# Side-chain preferences at a helical, acid-rimmed site on a bacterial EIIA protein

The surface considered here poses a mixed chemical problem. Its centre is a greasy strip of target helix, which rewards close-fitting nonpolar side chains. Around that strip lie acidic residues and exposed polar groups, which ask for positive charge and hydrogen bonds. A binder has to satisfy both without letting one spoil the other.

The target is the ascorbate-specific PTS system EIIA component from Bacilli, a member of the bacterial machinery that takes up and phosphorylates sugars. The binder is a 78-residue helical miniprotein.

Target sequence: MLSKLIGNNAIQLNVEAYNWEEAIYKAAKPLLESNKVTERYVEKVVQIAKETGPYIVIAKHIALPHAPSEYGALESSLSITVLNQSVEFGNQANDPVKYLFFLSATDSTSHLSALANLVELMEDETFLSLLDTSNNSSEILDYIKNMETN

Starting binder sequence: DNEIQLNLVRIAIPVLEREYDKVKATDDPDKEEKLAILKELIEKLIDIEEKALKTGDDYRAEINEVKDQLIDYKDKFN

Here is the predicted structure of the unmutated complex.
């Protein structure tokens, strides 16, 4: 269940970032502060994005920053970050990015489970509209919980 | 349009292939059973990727079946 991966302050609305690297660090911040990932993990995520280009941009306006767990995924966790202004990641088909789903998964089962559940959420246009219009992270979390029980 | 499904399956395949390689490198008493299950799940994900790319259809149900099987795998072996 994705709602169990989302800790305190991990849903961040109306976030300002001037470039894709800053956006990734800001998406990682709640996971760093709650000891869900190490600084090495975040650095590796950024390194992967630099080396492979826009690989982490997985759909129109959506990035999924992540790295292999060995680099410092301490607990399976997710942050959701909605940018005030979209930023370019270098993916011509899907840029600009507005939504970052920063994923930490400690093992392959947790990883695949999170990915499968994220498909459901990312394809939900009502959810994406709520991310754009809401000023209340509790409302976002409640939407996710409701989707998981119905 | 199934772009999200396709991209997430493409992420999941190497995740499971890495797990397969890790298990293969061990002397785990359950090694042979683990490898057989992981191989089956990898083959299912590859089949989903091929079909999703070819047809553009919705494969969320099949992705969720693989997820459920991987949860069962984890529960069986801890």
């Amino acid at each position: 269940m994705l709602s169990k991966l989302i800790g305190n302050n991990a849903i961040q609305l109306n976030v300002e970032a001037y470039n894709w690297e800053e956006a990734i660090y800001k998406a990682a911040k709640p996971l760093l502060e709650s000891n869900k990932v190490t600084e090495r993990y975040v650095e590796k995520v950024v390194q992967i994005a630099k080396e492979t280009g826009p690989y982490i941009v997985i759909a129109k306006h959506i990035a999924l920053p992540h790295a292999p767990s060995e680099y410092g995924a301490l607990e399976s966790s997710l942050s959701i970050t909605v940018l005030n202004q979209s930023v370019e990641f270098g993916n011509q088909a899907n840029d600009p990015v507005k939504y970052l789903f920063f994923l930490s998964a400690t093992d392959s089962t947790s990883h695949l489970s999170a990915l499968a559940n994220l498909v459901e959420l990312m394809e939900d246009e009502t959810f994406l509209s709520l991310l754009d219009t809401s000023n209340n992270s509790s409302e976002i979390l409640d939407y996710i919980k409701n989707m998981e029980t119905n | 349009d199934n772009e999200i499904q396709l991209n997430l399956v493409r992420i999941a395949i190497p995740v499971l292939e890495r797990e397969y390689d890790k298990v293969k490198a061990t002397d785990d008493p359950d090694k042979e059973e683990k490898l057989a299950i992981l191989k089956e799940l990898i083959e299912k994900l590859i089949d989903i990727e091929e079909k999703a790319l070819k047809t553009g259809d919705d494969y969320r149900a099949e992705i969720n079946e693989v997820k459920d099987q991987l949860i069962d795998y984890k529960d069986k072996f801890n």

The target's greasy strip includes Leu112, Leu115, Ala116 and Val119; its acids include Glu70, Asp107, Glu120 and Glu123. Binder helices 1 and 3 cover this surface. Every structure and every outcome below is computed, and no effect has been tested at the bench. Each step alters the incumbent, the best design so far, which at first is the starting design.

## Binder helix 3 beside Ala116

The first step is p.Ile63Leu + p.Gln69Glu. On binder helix 3, Ile63 packs against the target's Ala116, while Gln69 has no steady target contact. With both mutations in place, the binder is predicted to outbind the incumbent, and it becomes the new incumbent. Leu63 keeps the Ala116 contact, and Glu69 still touches nothing. Binder residues Ala12, Leu16 and Lys67 now reach Leu112, and this extra nonpolar contact may contribute. The two mutations cannot be separated.

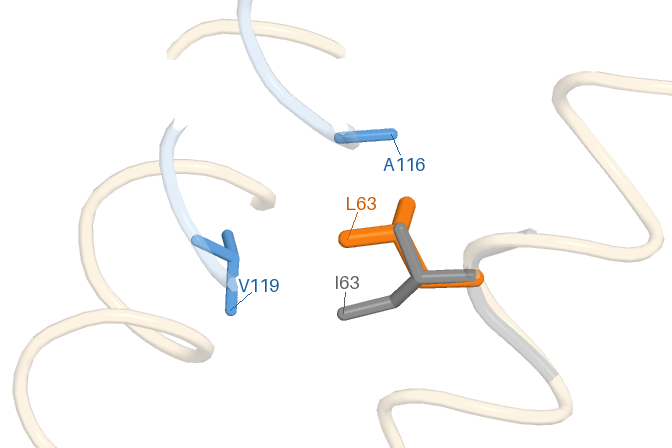
Close-up of p.Ile63Leu near the target's Ala116 and Val119, with the old side chain gray, the new one orange and the target's residues blue. In every panel, a dashed line is a polar contact in that particular model; the description keeps to bonds found in a majority of the models.

The next step is p.Leu63Val + p.Lys67Tyr. Leu63 rests on Ala116; Lys67 packs along Leu112, Ser113 and Ala116 and hydrogen-bonds to Asn117. With this pair, the predicted association with the target deteriorates severely, and the incumbent stays. Val63 loses its steady contact, and Tyr67 keeps only Ala116. New hydrogen bonds to Ser108, from the backbone of Val15 and from Glu19, do not make up for this. Valine's smaller size and the lost lysine charge are both plausible causes.

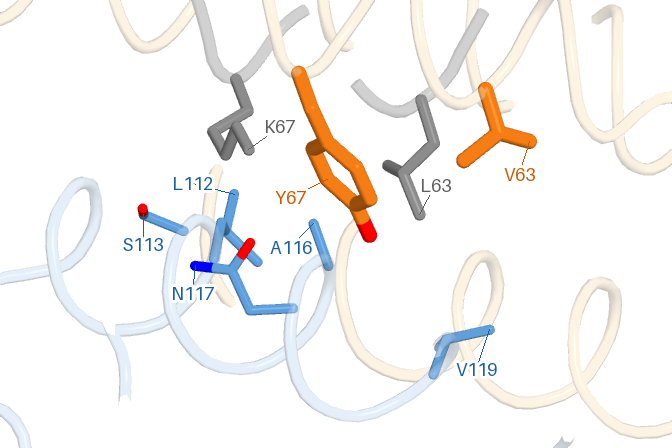
Close-up of p.Leu63Val and p.Lys67Tyr near the target's Leu112, Ser113, Ala116, Asn117 and Val119.

The step p.Asp1Glu + p.Asn7Gln + p.Lys67Arg spans both ends of the interface. Asp1 grazes the target's Glu123, Asn7 packs on Ile58 and hydrogen-bonds to its backbone, and Lys67 makes the contacts just described. If all three are introduced, the predicted verdict is a large impairment, so the incumbent is unchanged. Gln7 loses its hydrogen bond. Arg67 gains a salt bridge with Glu120, but Arg60 gives one up there, so the new charge pair probably adds little overall.

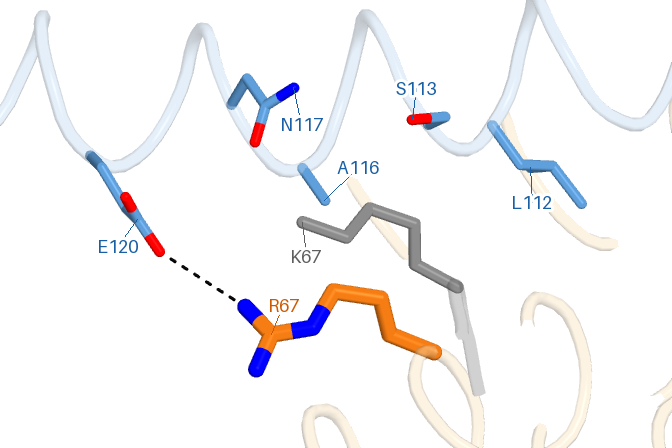
Close-up of p.Lys67Arg near the target's Leu112, Ser113, Ala116, Asn117 and Glu120.

The step p.Asn64His acts alone, on the same face of helix 3. Asn64 hydrogen-bonds to the target's Glu120. Carrying His64, the binder is predicted to bind better than the incumbent, and the mutation is carried forward. His64 keeps the Glu120 bond, adds one to the backbone of Ala116 and packs on that residue. Some contacts with Leu112 and Asn117 disappear. A likely reason for the gain is that histidine offers a larger, aromatic surface while remaining able to hydrogen-bond.

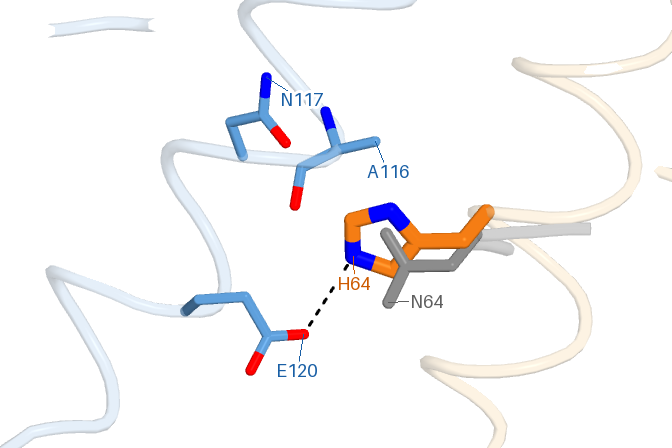
Close-up of p.Asn64His near the target's Ala116, Asn117 and Glu120.

## The Asp107 to Leu112 end

The step here is p.Leu16Ala. Leu16, on binder helix 1, only grazes the target's Ser108. If the binder takes on this mutation, its engagement with the target is predicted to be badly impaired, and the incumbent remains. Ala16 does pack on Leu112, and Glu123 gains a hydrogen bond from Gln5 and a salt bridge from Arg60, while His64 loses its bond to the Ala116 backbone. These contacts do not readily explain so large a drop; the loss of nonpolar bulk may matter.

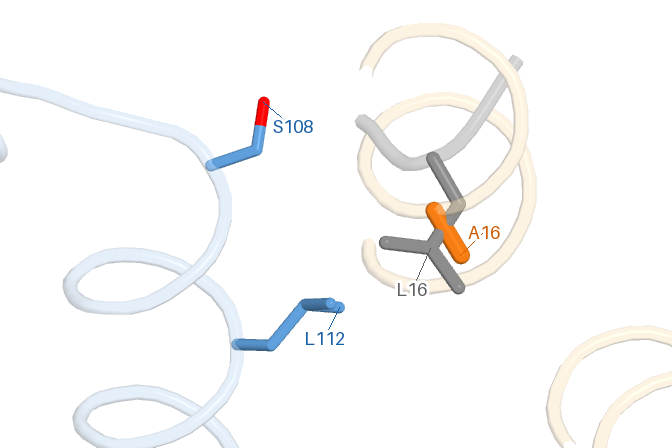
Close-up of p.Leu16Ala near the target's Ser108 and Leu112.

Across on helix 3, the step is p.Lys74Leu. Lys74 forms a salt bridge with the target's Asp107 and packs on Thr109. The predicted effect on binding, judged against the incumbent, is a large reduction, and Lys74 is retained. Leu74 packs on Thr109 and Ser113, but the whole pose shifts, and Ile4 and Leu8 lose some of their nonpolar contacts. Leucine has no charge to offer Asp107, which is the likeliest source of trouble.

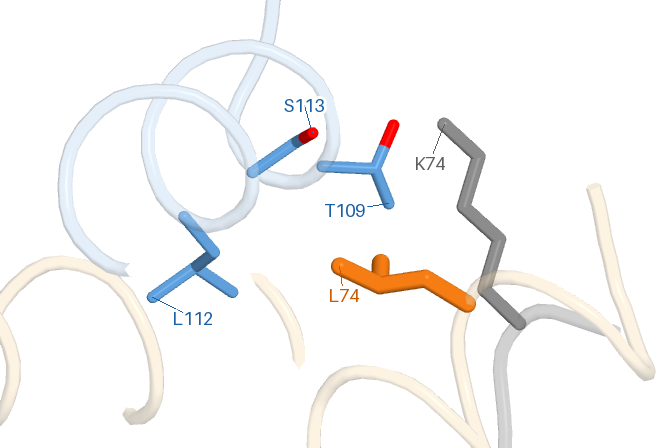
Close-up of p.Lys74Leu near the target's Thr109, Leu112 and Ser113, with the old binder laid onto the new pose.

## Helix 1 along Ile58, Leu115 and Val119

The step p.Gln5Val + p.Leu8Ile moves to the start of helix 1. Gln5 brushes Val119 and Glu123, whereas Leu8 is well buried against Ile58, Leu115, Leu118 and Val119. With both mutations in place, the binder is predicted to match the incumbent, which is kept. Val5 still only brushes the same residues. Ile8 holds Leu115 and Val119 but not Ile58 or Leu118, and Arg60 gains a salt bridge with Glu123. Leucine and isoleucine are alike in size and greasiness, which fits the small effect.

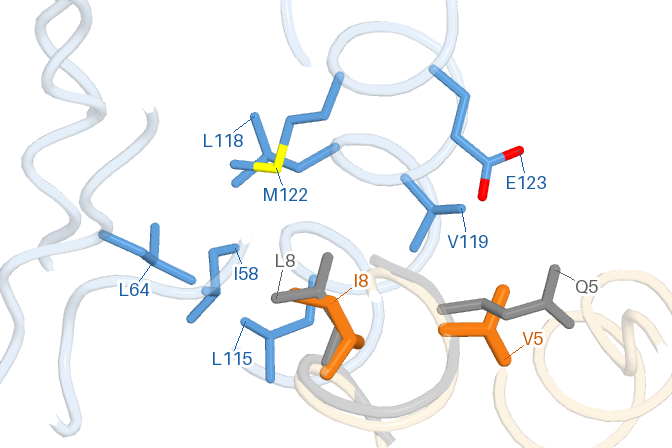
Close-up of p.Gln5Val and p.Leu8Ile near the target's Ile58, Leu64, Leu115, Leu118, Val119, Met122 and Glu123.

One turn further on, the step is p.Ile11Leu. Ile11 packs on the target's His66 and Leu115. With Leu11, the predicted association seems to hold, and the incumbent stays as it is. Leu11 keeps His66 and loses Leu115, while Asn7 and Leu8 let go of Ile58 and His64 picks up Asn117. Again the exchange preserves size and nonpolar character, probably why little changes.

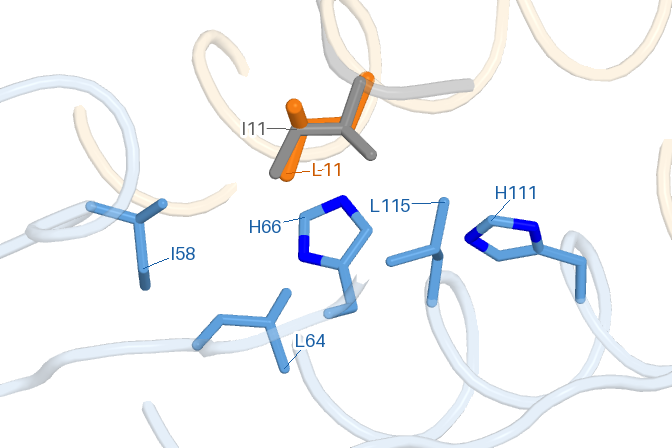
Close-up of p.Ile11Leu near the target's Ile58, Leu64, His66, His111 and Leu115.

The step p.Leu8Trp + p.Lys74Ile pairs the two helices. Leu8 makes its four nonpolar contacts, and Lys74 its salt bridge with Asp107. If both mutations are introduced, the predicted verdict is a large impairment; neither is kept. Trp8 packs on Leu115, Ala116 and Val119 and hydrogen-bonds to the backbone of Leu115, yet the pose shifts and Glu3 loses its hydrogen bond to Asn94. Ile74, like Leu74 before it, cannot pair with Asp107. Tryptophan's bulk may add to the harm, but the pair does not show how much.

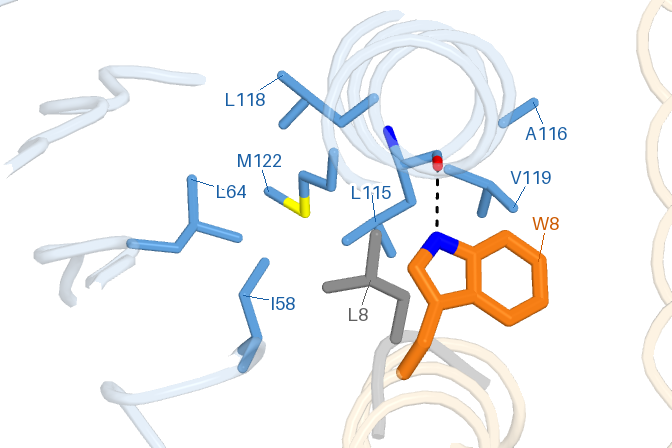
Close-up of p.Leu8Trp near the target's Ile58, Leu64, Leu115, Ala116, Leu118, Val119 and Met122.

## From helix 2 to the ends of the long helices

The step p.Lys54Ala falls on helix 2, where Lys54 has no steady target contact. Carrying Ala54, the binder is predicted to bind like the incumbent, which is retained. The new residue touches nothing either, so the position probably lies too far from the target to matter much.

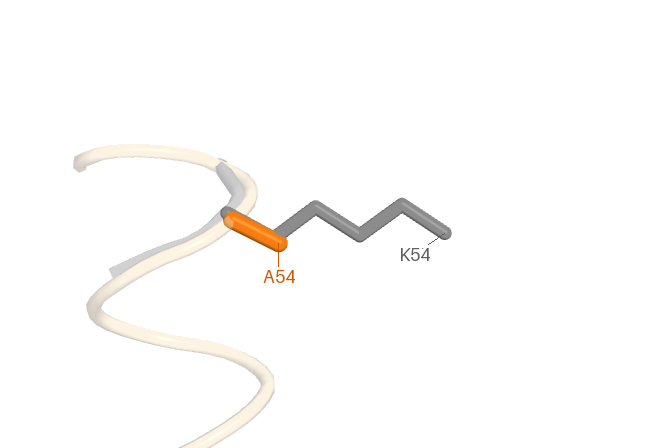
Close-up of p.Lys54Ala, with no target residue close enough to be drawn.

The step p.Leu8Ile + p.Arg18Trp + p.Leu70Ile returns to the interface. Leu8 has its usual nonpolar contacts, Arg18 packs on the target's Pro68, and Leu70 packs on Thr109 and Leu112. If the binder takes on all three, its engagement is predicted to be strongly impaired, and the incumbent holds. Ile70 keeps both contacts and Trp18 adds Ala67, but Leu63 loses Ala116 and Arg60 trades Glu120 for Glu123. Replacing a charged arginine with tryptophan near an acidic rim is one possible cause; the trio leaves it unproven.

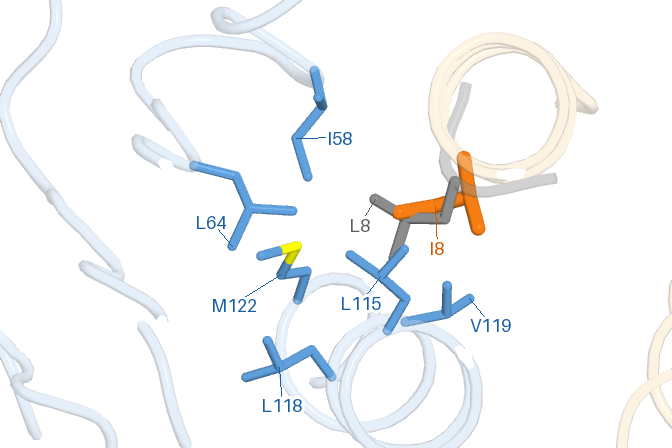
Close-up of p.Leu8Ile near the target's Ile58, Leu64, Leu115, Leu118, Val119 and Met122.

The step p.Leu63Ile + p.His64Asn concerns two neighbours on helix 3. Leu63 packs on Ala116, and His64 packs there too while hydrogen-bonding to its backbone and to Glu120. The predicted effect, judged against the incumbent, is a large reduction, so both stay as they were. Ile63 keeps its contact, but Asn64 merely skims Ala116 and Glu120. New salt bridges from Lys22 to Glu70 and Arg60 to Glu123 do not compensate. The smaller Asn64 is a likely contributor, though Ile63 may share the blame.

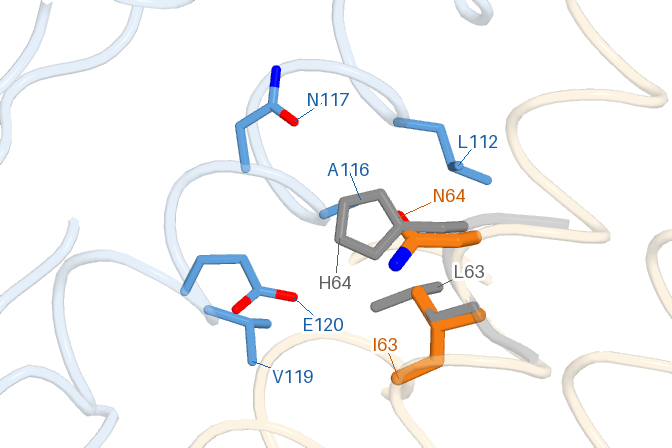
Close-up of p.Leu63Ile and p.His64Asn near the target's Leu112, Ala116, Asn117, Val119 and Glu120.

Near the end of helix 3, the step is p.Lys76Arg. Lys76 has no steady target contact. With Arg76 in place, the binder is predicted to match the incumbent, which carries on unaltered. Arg76 makes no steady contact either, and the positive charge is conserved, so a neutral result is unsurprising.

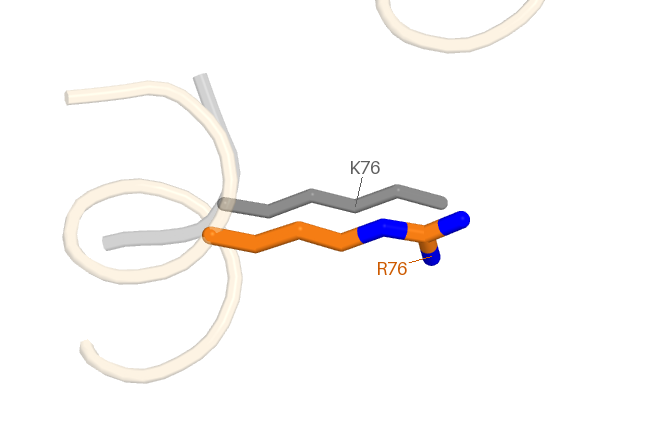
Close-up of p.Lys76Arg, with no target residue close enough to be drawn.

## Both helices at once

The step p.Leu8Ile + p.Pro14Gly + p.Asp75Lys combines one interface position with two that have no steady target contact, Pro14 and Asp75. Leu8 still covers Ile58, Leu115, Leu118 and Val119. With these mutations, the predicted association improves, and the trio joins the incumbent. Ile8 loses only Leu118. Lys22 gains a salt bridge with Glu70, and His64 reaches Asn117. Exchanging an acid for lysine at position 75 may suit so acidic a target, but the credit cannot be divided among the three.

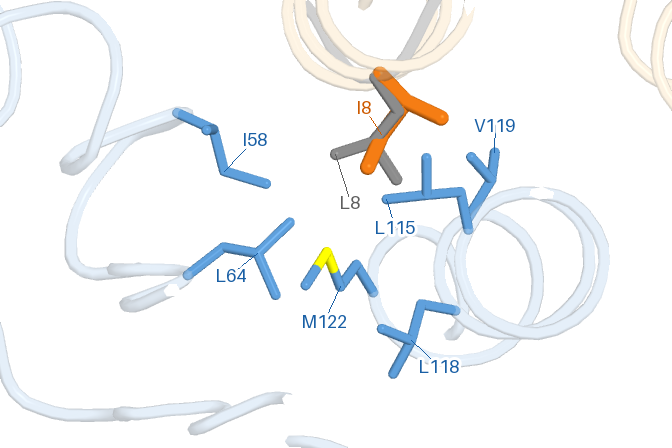
Close-up of p.Leu8Ile near the target's Ile58, Leu64, Leu115, Leu118, Val119 and Met122.

The step p.Glu19Gln + p.Lys67Tyr + p.Leu70His follows. Glu19 packs on Ser108, Lys67 on Ser113 and Ala116, and Leu70 on Thr109 and Leu112. If the three are introduced, the predicted verdict is a large impairment, and the incumbent stands. Gln19 moves to Asp107, Tyr67 touches Leu112 and Ala116, and His70 keeps only Leu112. Asn7 also loses its hydrogen bond to the Ile58 backbone. Histidine is more polar than leucine and probably suits Leu112 less well, but the other changes may contribute.

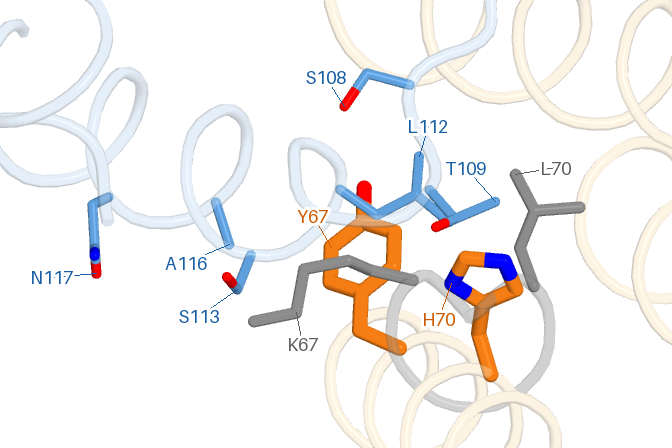
Close-up of p.Lys67Tyr and p.Leu70His near the target's Ser108, Thr109, Leu112, Ser113, Ala116 and Asn117.

## The polar rim: Glu70, Asn94 and Asp107

The step p.Arg18Trp now stands alone. Arg18 packs on the target's Pro68. Carrying Trp18, the binder is predicted to bind worse than the incumbent, and Arg18 is kept. Trp18 packs on both Pro68 and Glu70, but the salt bridge between Lys22 and Glu70 disappears. An uncharged ring beside an acid is probably a poor exchange for arginine.

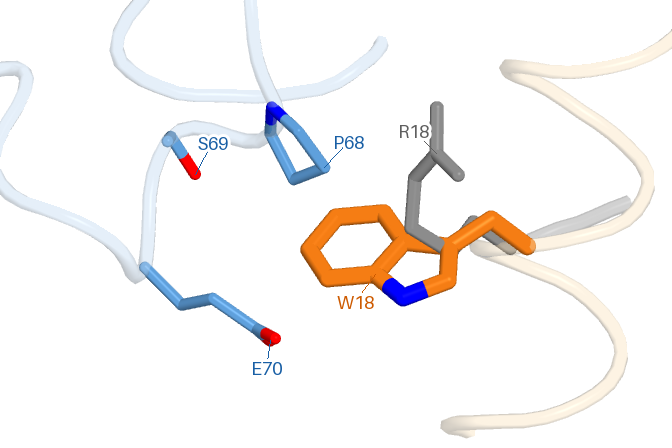
Close-up of p.Arg18Trp near the target's Pro68, Ser69 and Glu70.

The step p.Glu3Leu + p.Gln5Lys lies at the start of helix 1. Glu3 packs on Ile58 and Ala59 and hydrogen-bonds to Asn94; Gln5 just brushes Val119 and Glu123. If the binder takes on both, its engagement is predicted to be greatly impaired, and the incumbent is unchanged. Lys5 forms a salt bridge with Glu123, but Leu3 keeps only Ala59, and Lys22 loses Glu70. Leucine's inability to hydrogen-bond to Asn94 is a likely factor, though the pair is not separated.

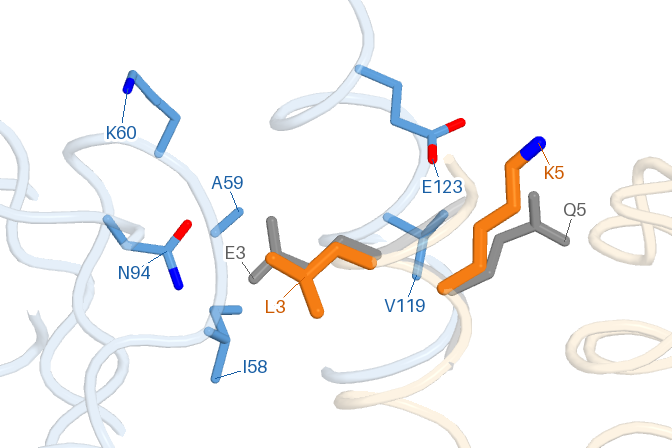
Close-up of p.Glu3Leu and p.Gln5Lys near the target's Ile58, Ala59, Lys60, Asn94, Val119 and Glu123.

The step p.Ile71Leu returns to helix 3, where Ile71 packs on the target's Thr109. The predicted effect on binding, judged against the incumbent, is neutral, and Ile71 stays. Leu71 makes the same contact, as expected for a residue of equal size and greasiness. The modelled salt bridge between Lys74 and Asp107 is lost, yet Lys74 itself remains nearby.

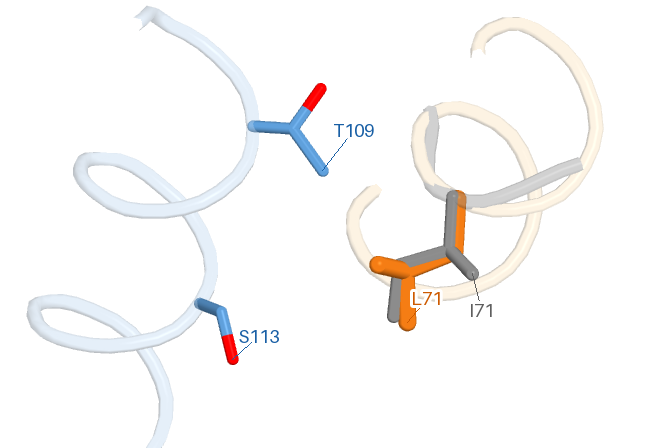
Close-up of p.Ile71Leu near the target's Thr109 and Ser113.

## The resulting interface

The best design overall is the incumbent left after this last step. It carries p.Leu8Ile, p.Pro14Gly, p.Ile63Leu, p.Asn64His, p.Gln69Glu and p.Asp75Lys, and is predicted to bind far better than the starting design.

Final binder sequence: DNEIQLNIVRIAIGVLEREYDKVKATDDPDKEEKLAILKELIEKLIDIEEKALKTGDDYRAELHEVKDELIDYKKKFN

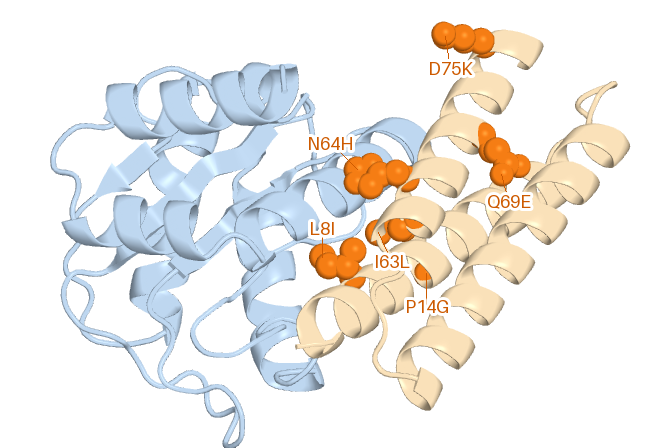
The whole final complex, with the target pale blue, the binder pale orange and the side chains that differ from the start shown as orange spheres.

## What this target wants from a binder

Along the greasy strip, the predictions favor medium-sized nonpolar side chains. Positions 8, 11 and 71 accept either leucine or isoleucine with little apparent cost, while tryptophan at 8 appears only in a pair that fares badly. Position 16 needs more bulk than alanine. Leucine looks suitable at 63 and 70, though the alternatives there were always tried alongside other mutations.

Position 64 gives the clearest gain: histidine, tested alone, improves on asparagine by combining packing on Ala116 with hydrogen bonds. Lysine is favored at 67, since tyrosine and arginine both coincide with large losses, albeit in company.

At the rim, the predictions favor lysine at 74, near Asp107, and arginine at 18, near Glu70; a nonpolar replacement tested alone is unfavorable at each. Glu3 and Asn7 appear worth keeping for their hydrogen bonds to Asn94 and the Ile58 backbone, with less certainty.

What to avoid, then, is trading charge for grease beside the acids, or trimming the nonpolar core. A new salt bridge is no guarantee either: several steps gain one with Glu120 or Glu123 and are still predicted to bind much worse.